User: The target is the transcriptional coactivator p15 (PC4) C-terminal domain-containing protein from Planctomycetota.

Target sequence: MTTLSNNGPIDTLRDGSLKASIWGNRNESGAWYSVDLTRSYTDEAGIWHDSRSLSNGELLRGARLLEQAYDRVLELRAADKATTDEEAQA

Starting antibody Fv, each chain numbered sequentially: VH: EVQLVESGGGLVKPGGSLRLSCAASGFTFSNFPMSWVRQTPEKRLEWVATILWDDGETYFPDSVQGRFTISRDNAKNSLYLQMNSLRAEDTAVYYCARLDYDPTEHETDSWGQGTTVTVSS VL: DIVMTQTPLSLSVTPGQPASISCKSSQSLLHSNGNNYLNWYLQKPGQSPQLLIYLASNRASGVPDRFSGSGSGTDFTLKISRVEAEDVGVYYCLQLLKFPYTFGGGTKVEIK

Here is the predicted structure of the unmutated complex.
Amino acid sequence: MTTLSNNGPIDTLRDGSLKASIWGNRNESGAWYSVDLTRSYTDEAGIWHDSRSLSNGELLRGARLLEQAYDRVLELRAADKATTDEEAQA
Amino acid sequence: EVQLVESGGGLVKPGGSLRLSCAASGFTFSNFPMSWVRQTPEKRLEWVATILWDDGETYFPDSVQGRFTISRDNAKNSLYLQMNSLRAEDTAVYYCARLDYDPTEHETDSWGQGTTVTVSS
Amino acid sequence: DIVMTQTPLSLSVTPGQPASISCKSSQSLLHSNGNNYLNWYLQKPGQSPQLLIYLASNRASGVPDRFSGSGSGTDFTLKISRVEAEDVGVYYCLQLLKFPYTFGGGTKVEIK
């Protein structure tokens, strides 16, 4: 059994200003993982923002992060199965 | 374990200069904005500078703008603060800090132990 | 600049009793993403500041559950449900929504 939390992402992968946040989700049909890919920046007033717009080198860095996030999700799903199997046999 | 170790503090006369260094370890340095925060003898905390993920974007309060410069060397996991035209009111303990706009449960703030700068005749 | 006003200036608390610290900002710290960009720190005697609460209400790793943060917009509160000897020190709030980052003036907590 995984520890899914609504207080924040389960894991976060970073490459400078880029971030891939991994979230655990649950509804009546079951549980799954989703990933948010965002870029952080500050505006002219000095306020922090997130954007989903990527350009230039951010494109390949974002792609790399999503590949890493996919691998991380596979690890999380495998851990969930092992925990579920262990609990069912107890 | 995240570690931040400051160095370079000391006694300097008004109008003088000092360069502070901070060695970072235990995290991927280039993934985080880095800051300097100082604590006055009166125990007030004052933010001094932030540099984003590279050396392109830096921020300073008016009190040090034009006198202090912040830089980083991501290959050496190092953060620097160049302090020029020092004044008595710059006397403080200077902390290297990772103050993250978007923290996570596992990647929250970290502070060094500080290095003391004394500006006195 | 966002001015952070922290009250009280000091607290003297009997061990085991609750404590409450207020931090008010001159501008809203509520971002359009729903987060309040307000951190709480404790500086124990002889140590550097340590993070207690991030984004107004989330406890940092290793922080006991007797510490809680609440509030939104301009009014924020740090509560210690049951003060212990290890909780003495100076508490600071920090807004990190907007540069320049600004701290509250600090609240000294002592055991009487």

All structures and outcomes here are computed predictions, with no binding measurements behind them.

What does heavy-chain N31→G do in CDR-H1?

Model: Predicted stability is essentially unchanged, so N31 stays. Asparagine rests against target R14 and hydrogen-bonds to the backbone of target R14 and G16. Glycine keeps only a bond to R14 through its own backbone, suggesting the side chain is dispensable.

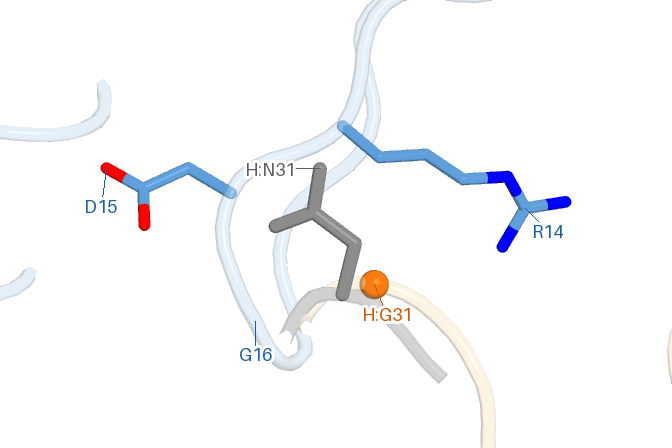
Heavy-chain N31→G beside target R14, D15 and G16, with the old side chain gray, the new orange and the target blue. These views use one predicted model apiece and draw its polar contacts as dashes; the discussion ignores those that don't recur across predictions.

User: And heavy-chain Y101→H + T104→S in CDR-H3?

Model: The pair is predicted to be neutral and is not kept. Histidine lies against target W48 as tyrosine does, preserving an aromatic contact, while serine, like threonine, only grazes target T12.

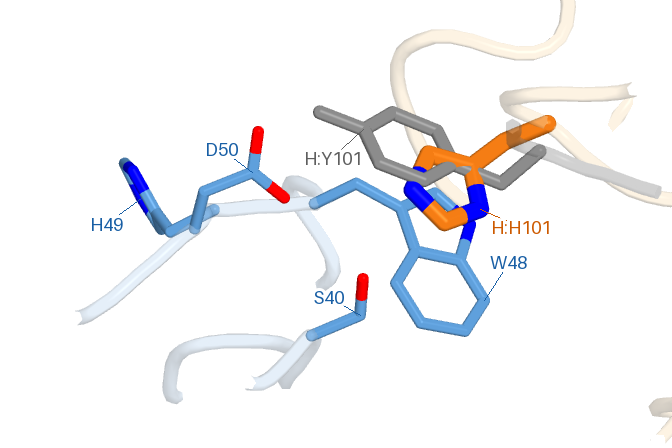
Heavy-chain Y101→H with target S40, W48, H49 and D50.

User: What about heavy-chain N31→F?

Model: It is predicted to destabilize the complex greatly, and no reliable binding pose emerges. Since glycine is tolerated, the likely problem is fitting a bulky ring beside target R14 and G16.

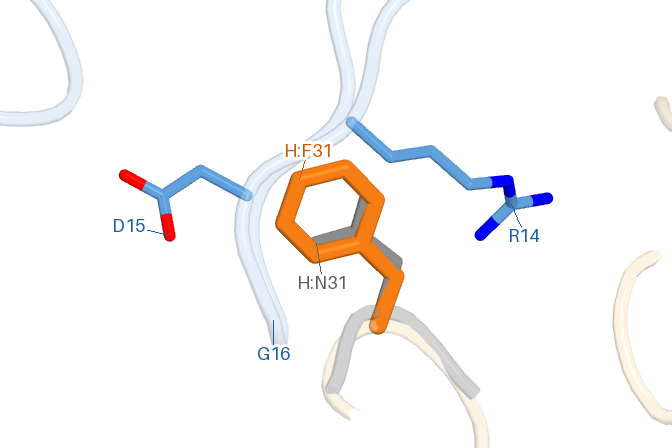
Heavy-chain N31→F with target R14, D15 and G16.

User: How does heavy-chain E107→T fare in CDR-H3?

Model: Predicted stability holds about level, and E107 stays. Its salt bridge to target R14 gives way to a faint contact. Heavy-chain D100 also pairs with that arginine in the starting design, which may cushion the loss.

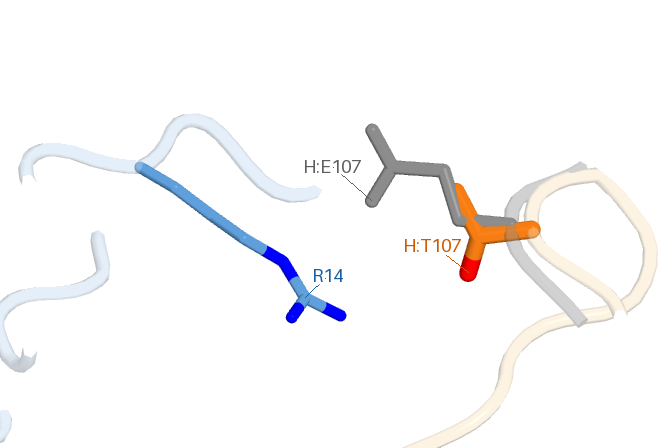
Heavy-chain E107→T with target R14.

User: What happens with heavy-chain L52→R + D102→N?

Model: Together they are predicted to destabilize the complex severely, leaving the pose uncertain. L52, in CDR-H2, sits against target W48, while D102, in CDR-H3, forms a salt bridge with target K19. Either crowding the tryptophan with a charged side chain or neutralizing the aspartate could be responsible.

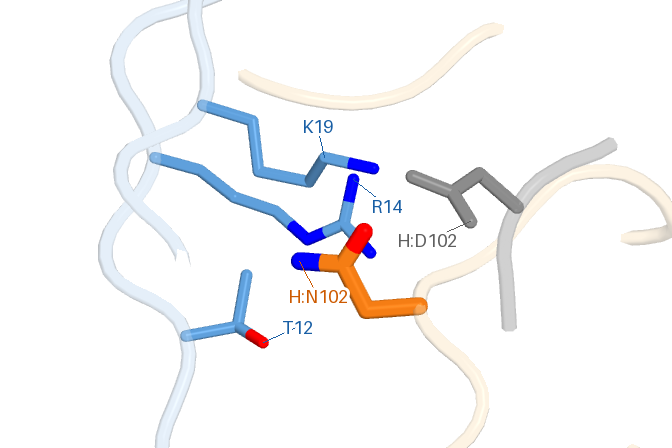
Heavy-chain D102→N, overlaid on the earlier design's pose, with target T12, R14 and K19.

User: And heavy-chain F32→Y + light-chain F99→M?

Model: No appreciable change in stability is predicted, so neither is adopted. Tyrosine preserves the CDR-H1 ring against target R14. Methionine, in CDR-L3, keeps the backbone hydrogen bond to target G46 but loses phenylalanine's packing against target T42, G46 and W48. Elsewhere, heavy-chain H106 gains a bond to the target I10 backbone and heavy-chain D102 no longer sits near like-charged target D50, possibly compensating.

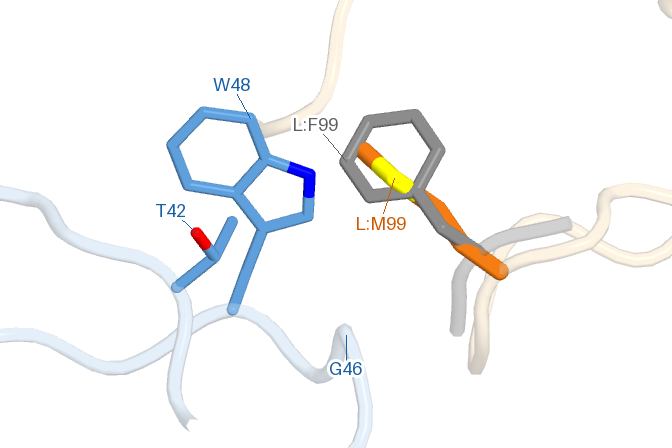
Light-chain F99→M with target T42, G46 and W48.

User: What does light-chain K98→Q do in CDR-L3?

Model: The complex is predicted to be about as stable, and K98 remains. Both side chains lean on target I47, so the contact probably needs no positive charge.

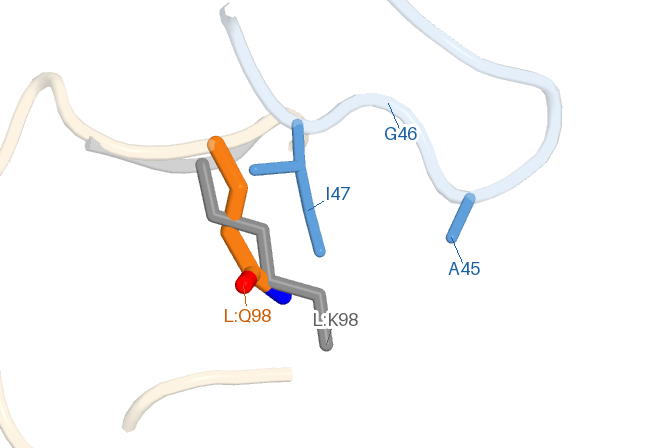
Light-chain K98→Q with target A45, G46 and I47.

User: How about heavy-chain Y59→W in CDR-H2?

Model: This substitution is predicted to stabilize the complex, giving the best design so far. Tryptophan retains tyrosine's hydrogen bond to target T42 and adds packing against target G46. Glycine leaves its backbone exposed, which plausibly suits the broader ring.

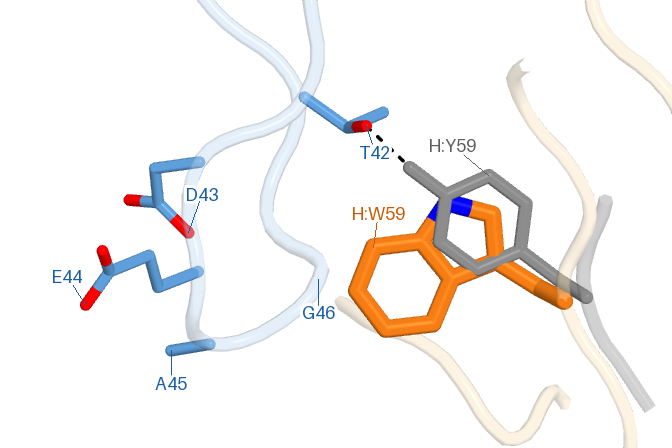
Heavy-chain Y59→W with target T42, D43, E44, A45 and G46.

User: With that in place, what about heavy-chain F32→D + light-chain H31→V?

Model: The pair is predicted to destabilize the complex sharply. Heavy-chain F32's packing on target R14 disappears, as does the hydrogen bond from light-chain H31, in CDR-L1, to the target W48 backbone. Neither replacement makes a lasting contact, even though aspartate could pair with arginine. The two effects cannot be separated.

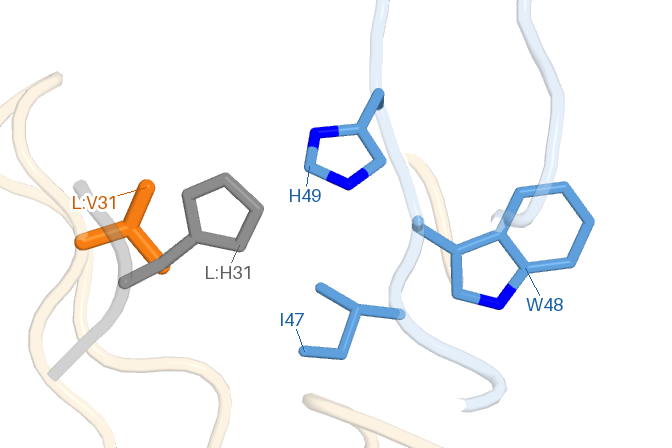
Light-chain H31→V with target I47, W48 and H49.

User: And light-chain L96→S + L97→A in CDR-L3?

Model: They are predicted to stabilize the complex, and both join heavy-chain W59 in the best design so far. The leucines only brush target W48, with L97 also grazing target G46 and I47. Serine makes no lasting contact, and alanine keeps just the latter faint ones. The contacts don't explain the gain, though smaller side chains might let the loop settle better.

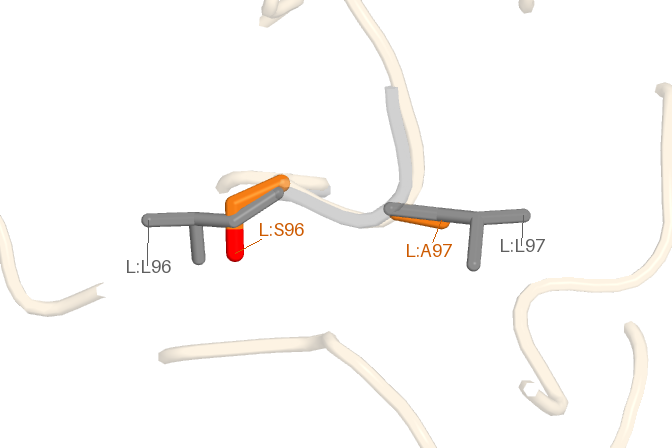
Light-chain L96→S + L97→A, with no target residue near enough to show.

User: What does heavy-chain W59→Y + light-chain S32→D do?

Model: Relative to the best design so far, it is predicted to destabilize the complex. Tyrosine keeps the contacts with target T42 but loses target G46, while heavy-chain T104 gains contact with target P9. Light-chain position 32, in CDR-L1, has no stable target contact either way. The result fits the earlier advantage of tryptophan, though the aspartate may contribute.

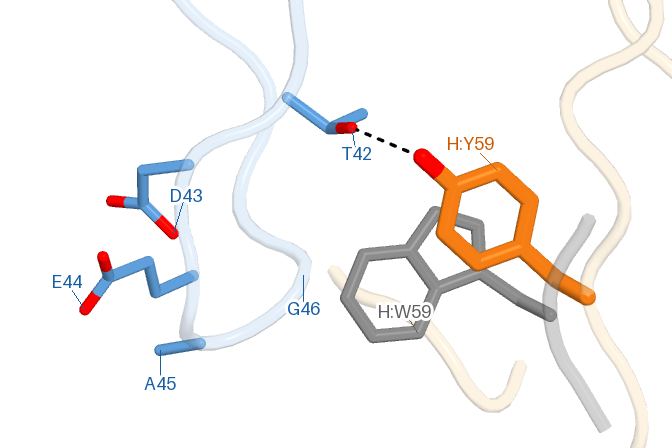
Heavy-chain W59→Y with target T42, D43, E44, A45 and G46.

User: How does heavy-chain S30→N fare in CDR-H1?

Model: It is predicted to destabilize the complex markedly. Both residues merely graze target G16, but the pose shifts: heavy-chain W59 loses its packing on target T42, and heavy-chain D102 its packing on target K19. The local contacts don't explain that movement.

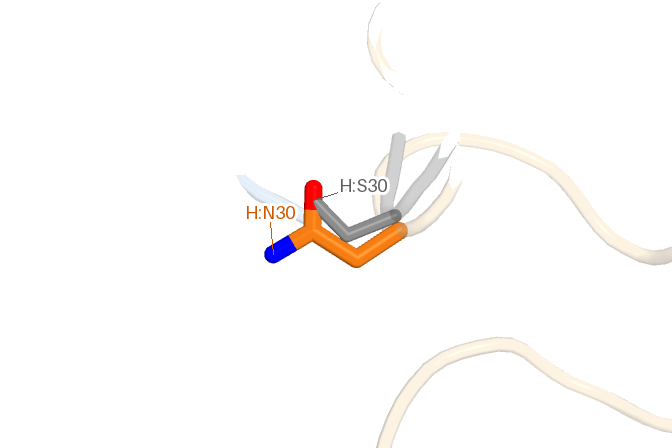
Heavy-chain S30→N, with no target residue near enough to show.

User: What about light-chain Y101→E in CDR-L3?

Model: Strong destabilization is predicted, with no dependable pose. Tyrosine hydrogen-bonds to target W48, and a shorter, charged glutamate is probably a poor substitute beside that largely nonpolar residue.

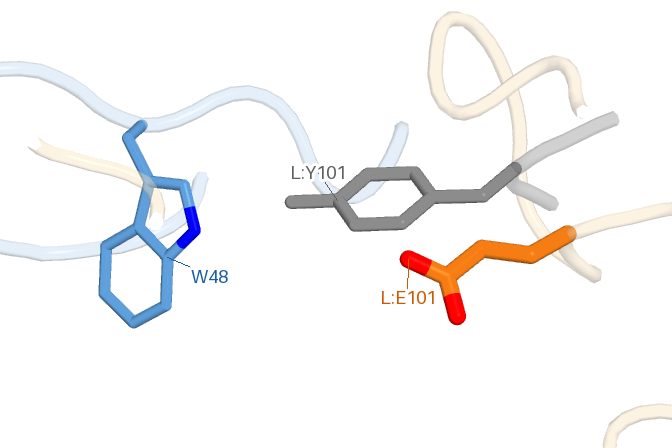
Light-chain Y101→E with target W48.

User: And heavy-chain F32→V?

Model: Valine is predicted to destabilize the complex substantially. Contact with target R14 vanishes here, heavy-chain P33 leaves target W48, and heavy-chain T104 loses a hydrogen bond to target K19, despite some new packing on target P9 and T42. With tyrosine tolerated and the aspartate variant also faring poorly, this position seems to need a ring against the arginine.

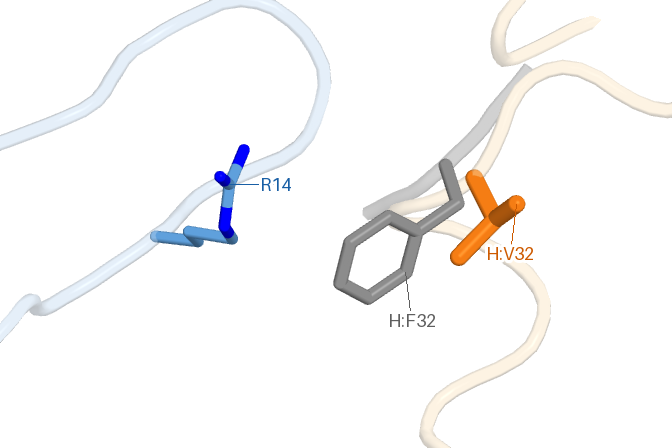
Heavy-chain F32→V with target R14.

User: What happens with light-chain F99→T?

Model: The prediction is a greatly destabilized complex without a trustworthy pose. Phenylalanine covers target G46 and W48 and bonds to G46 backbone to backbone. Methionine's earlier tolerance, in a paired variant, suggests that threonine is too short, polar or branched to support this arrangement.

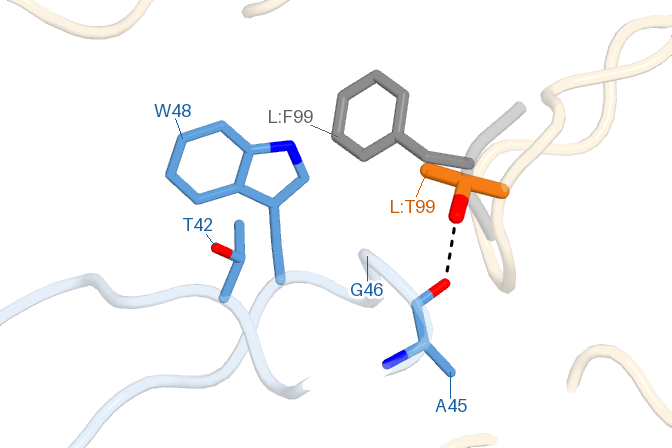
Light-chain F99→T with target T42, A45, G46 and W48.

User: And heavy-chain N31→H + D102→N?

Model: These are predicted to destabilize the complex heavily, and the pose is unresolved. Histidine puts a ring where N31 meets target R14 and G16, recalling the phenylalanine variant. Asparagine removes the charge behind D102's salt bridges, now to both target R14 and K19. Both variants containing D102→N fare badly, but neither isolates it.

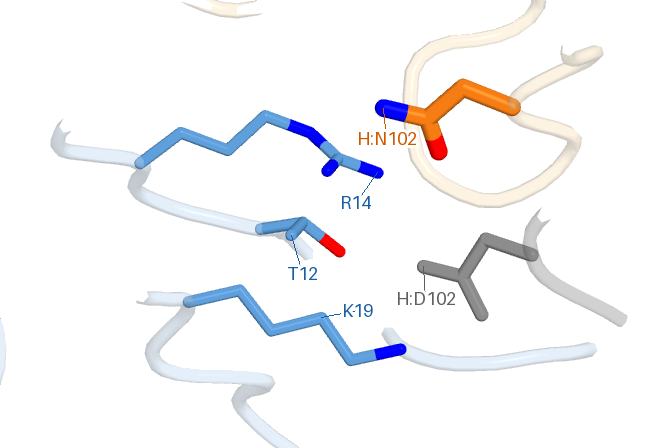
Heavy-chain D102→N, overlaid on the earlier design's pose, with target T12, R14 and K19.

User: Which design is best overall, and what does this target want?

Model: The best carries heavy-chain Y59→W and light-chain L96→S + L97→A. It is predicted to form a far more stable complex than the start, with a confidently modelled interface.

Its sequence: VH: EVQLVESGGGLVKPGGSLRLSCAASGFTFSNFPMSWVRQTPEKRLEWVATILWDDGETWFPDSVQGRFTISRDNAKNSLYLQMNSLRAEDTAVYYCARLDYDPTEHETDSWGQGTTVTVSS VL: DIVMTQTPLSLSVTPGQPASISCKSSQSLLHSNGNNYLNWYLQKPGQSPQLLIYLASNRASGVPDRFSGSGSGTDFTLKISRVEAEDVGVYYCLQSAKFPYTFGGGTKVEIK

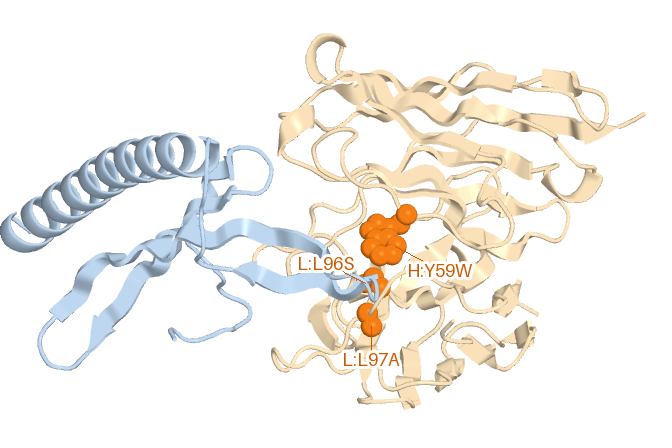
The final complex, with the target pale blue, the antibody pale orange and the substituted side chains as orange spheres.

The predictions favor surrounding target W48 with nonpolar and aromatic side chains: heavy-chain P33, L52, W53 and Y101, plus light-chain F99. Light-chain Y101 and H31 add hydrogen bonds to that tryptophan. Nearby, target T42 and G46 suit a broad, hydrogen-bonding ring at heavy-chain 59, while small residues are favored jointly at light-chain 96 and 97.

Around target R14 and K19, the models favor an aromatic ring at heavy-chain 32 and acidic CDR-H3 partners, D102 and E105 in the final design, although heavy-chain E107 appears replaceable. They argue against bulk at heavy-chain 31, asparagine at heavy-chain 30, valine at heavy-chain 32, threonine at light-chain 99 and glutamate at light-chain 101. Evidence against changing heavy-chain L52 or D102, or light-chain H31, is less certain because it comes only from paired substitutions.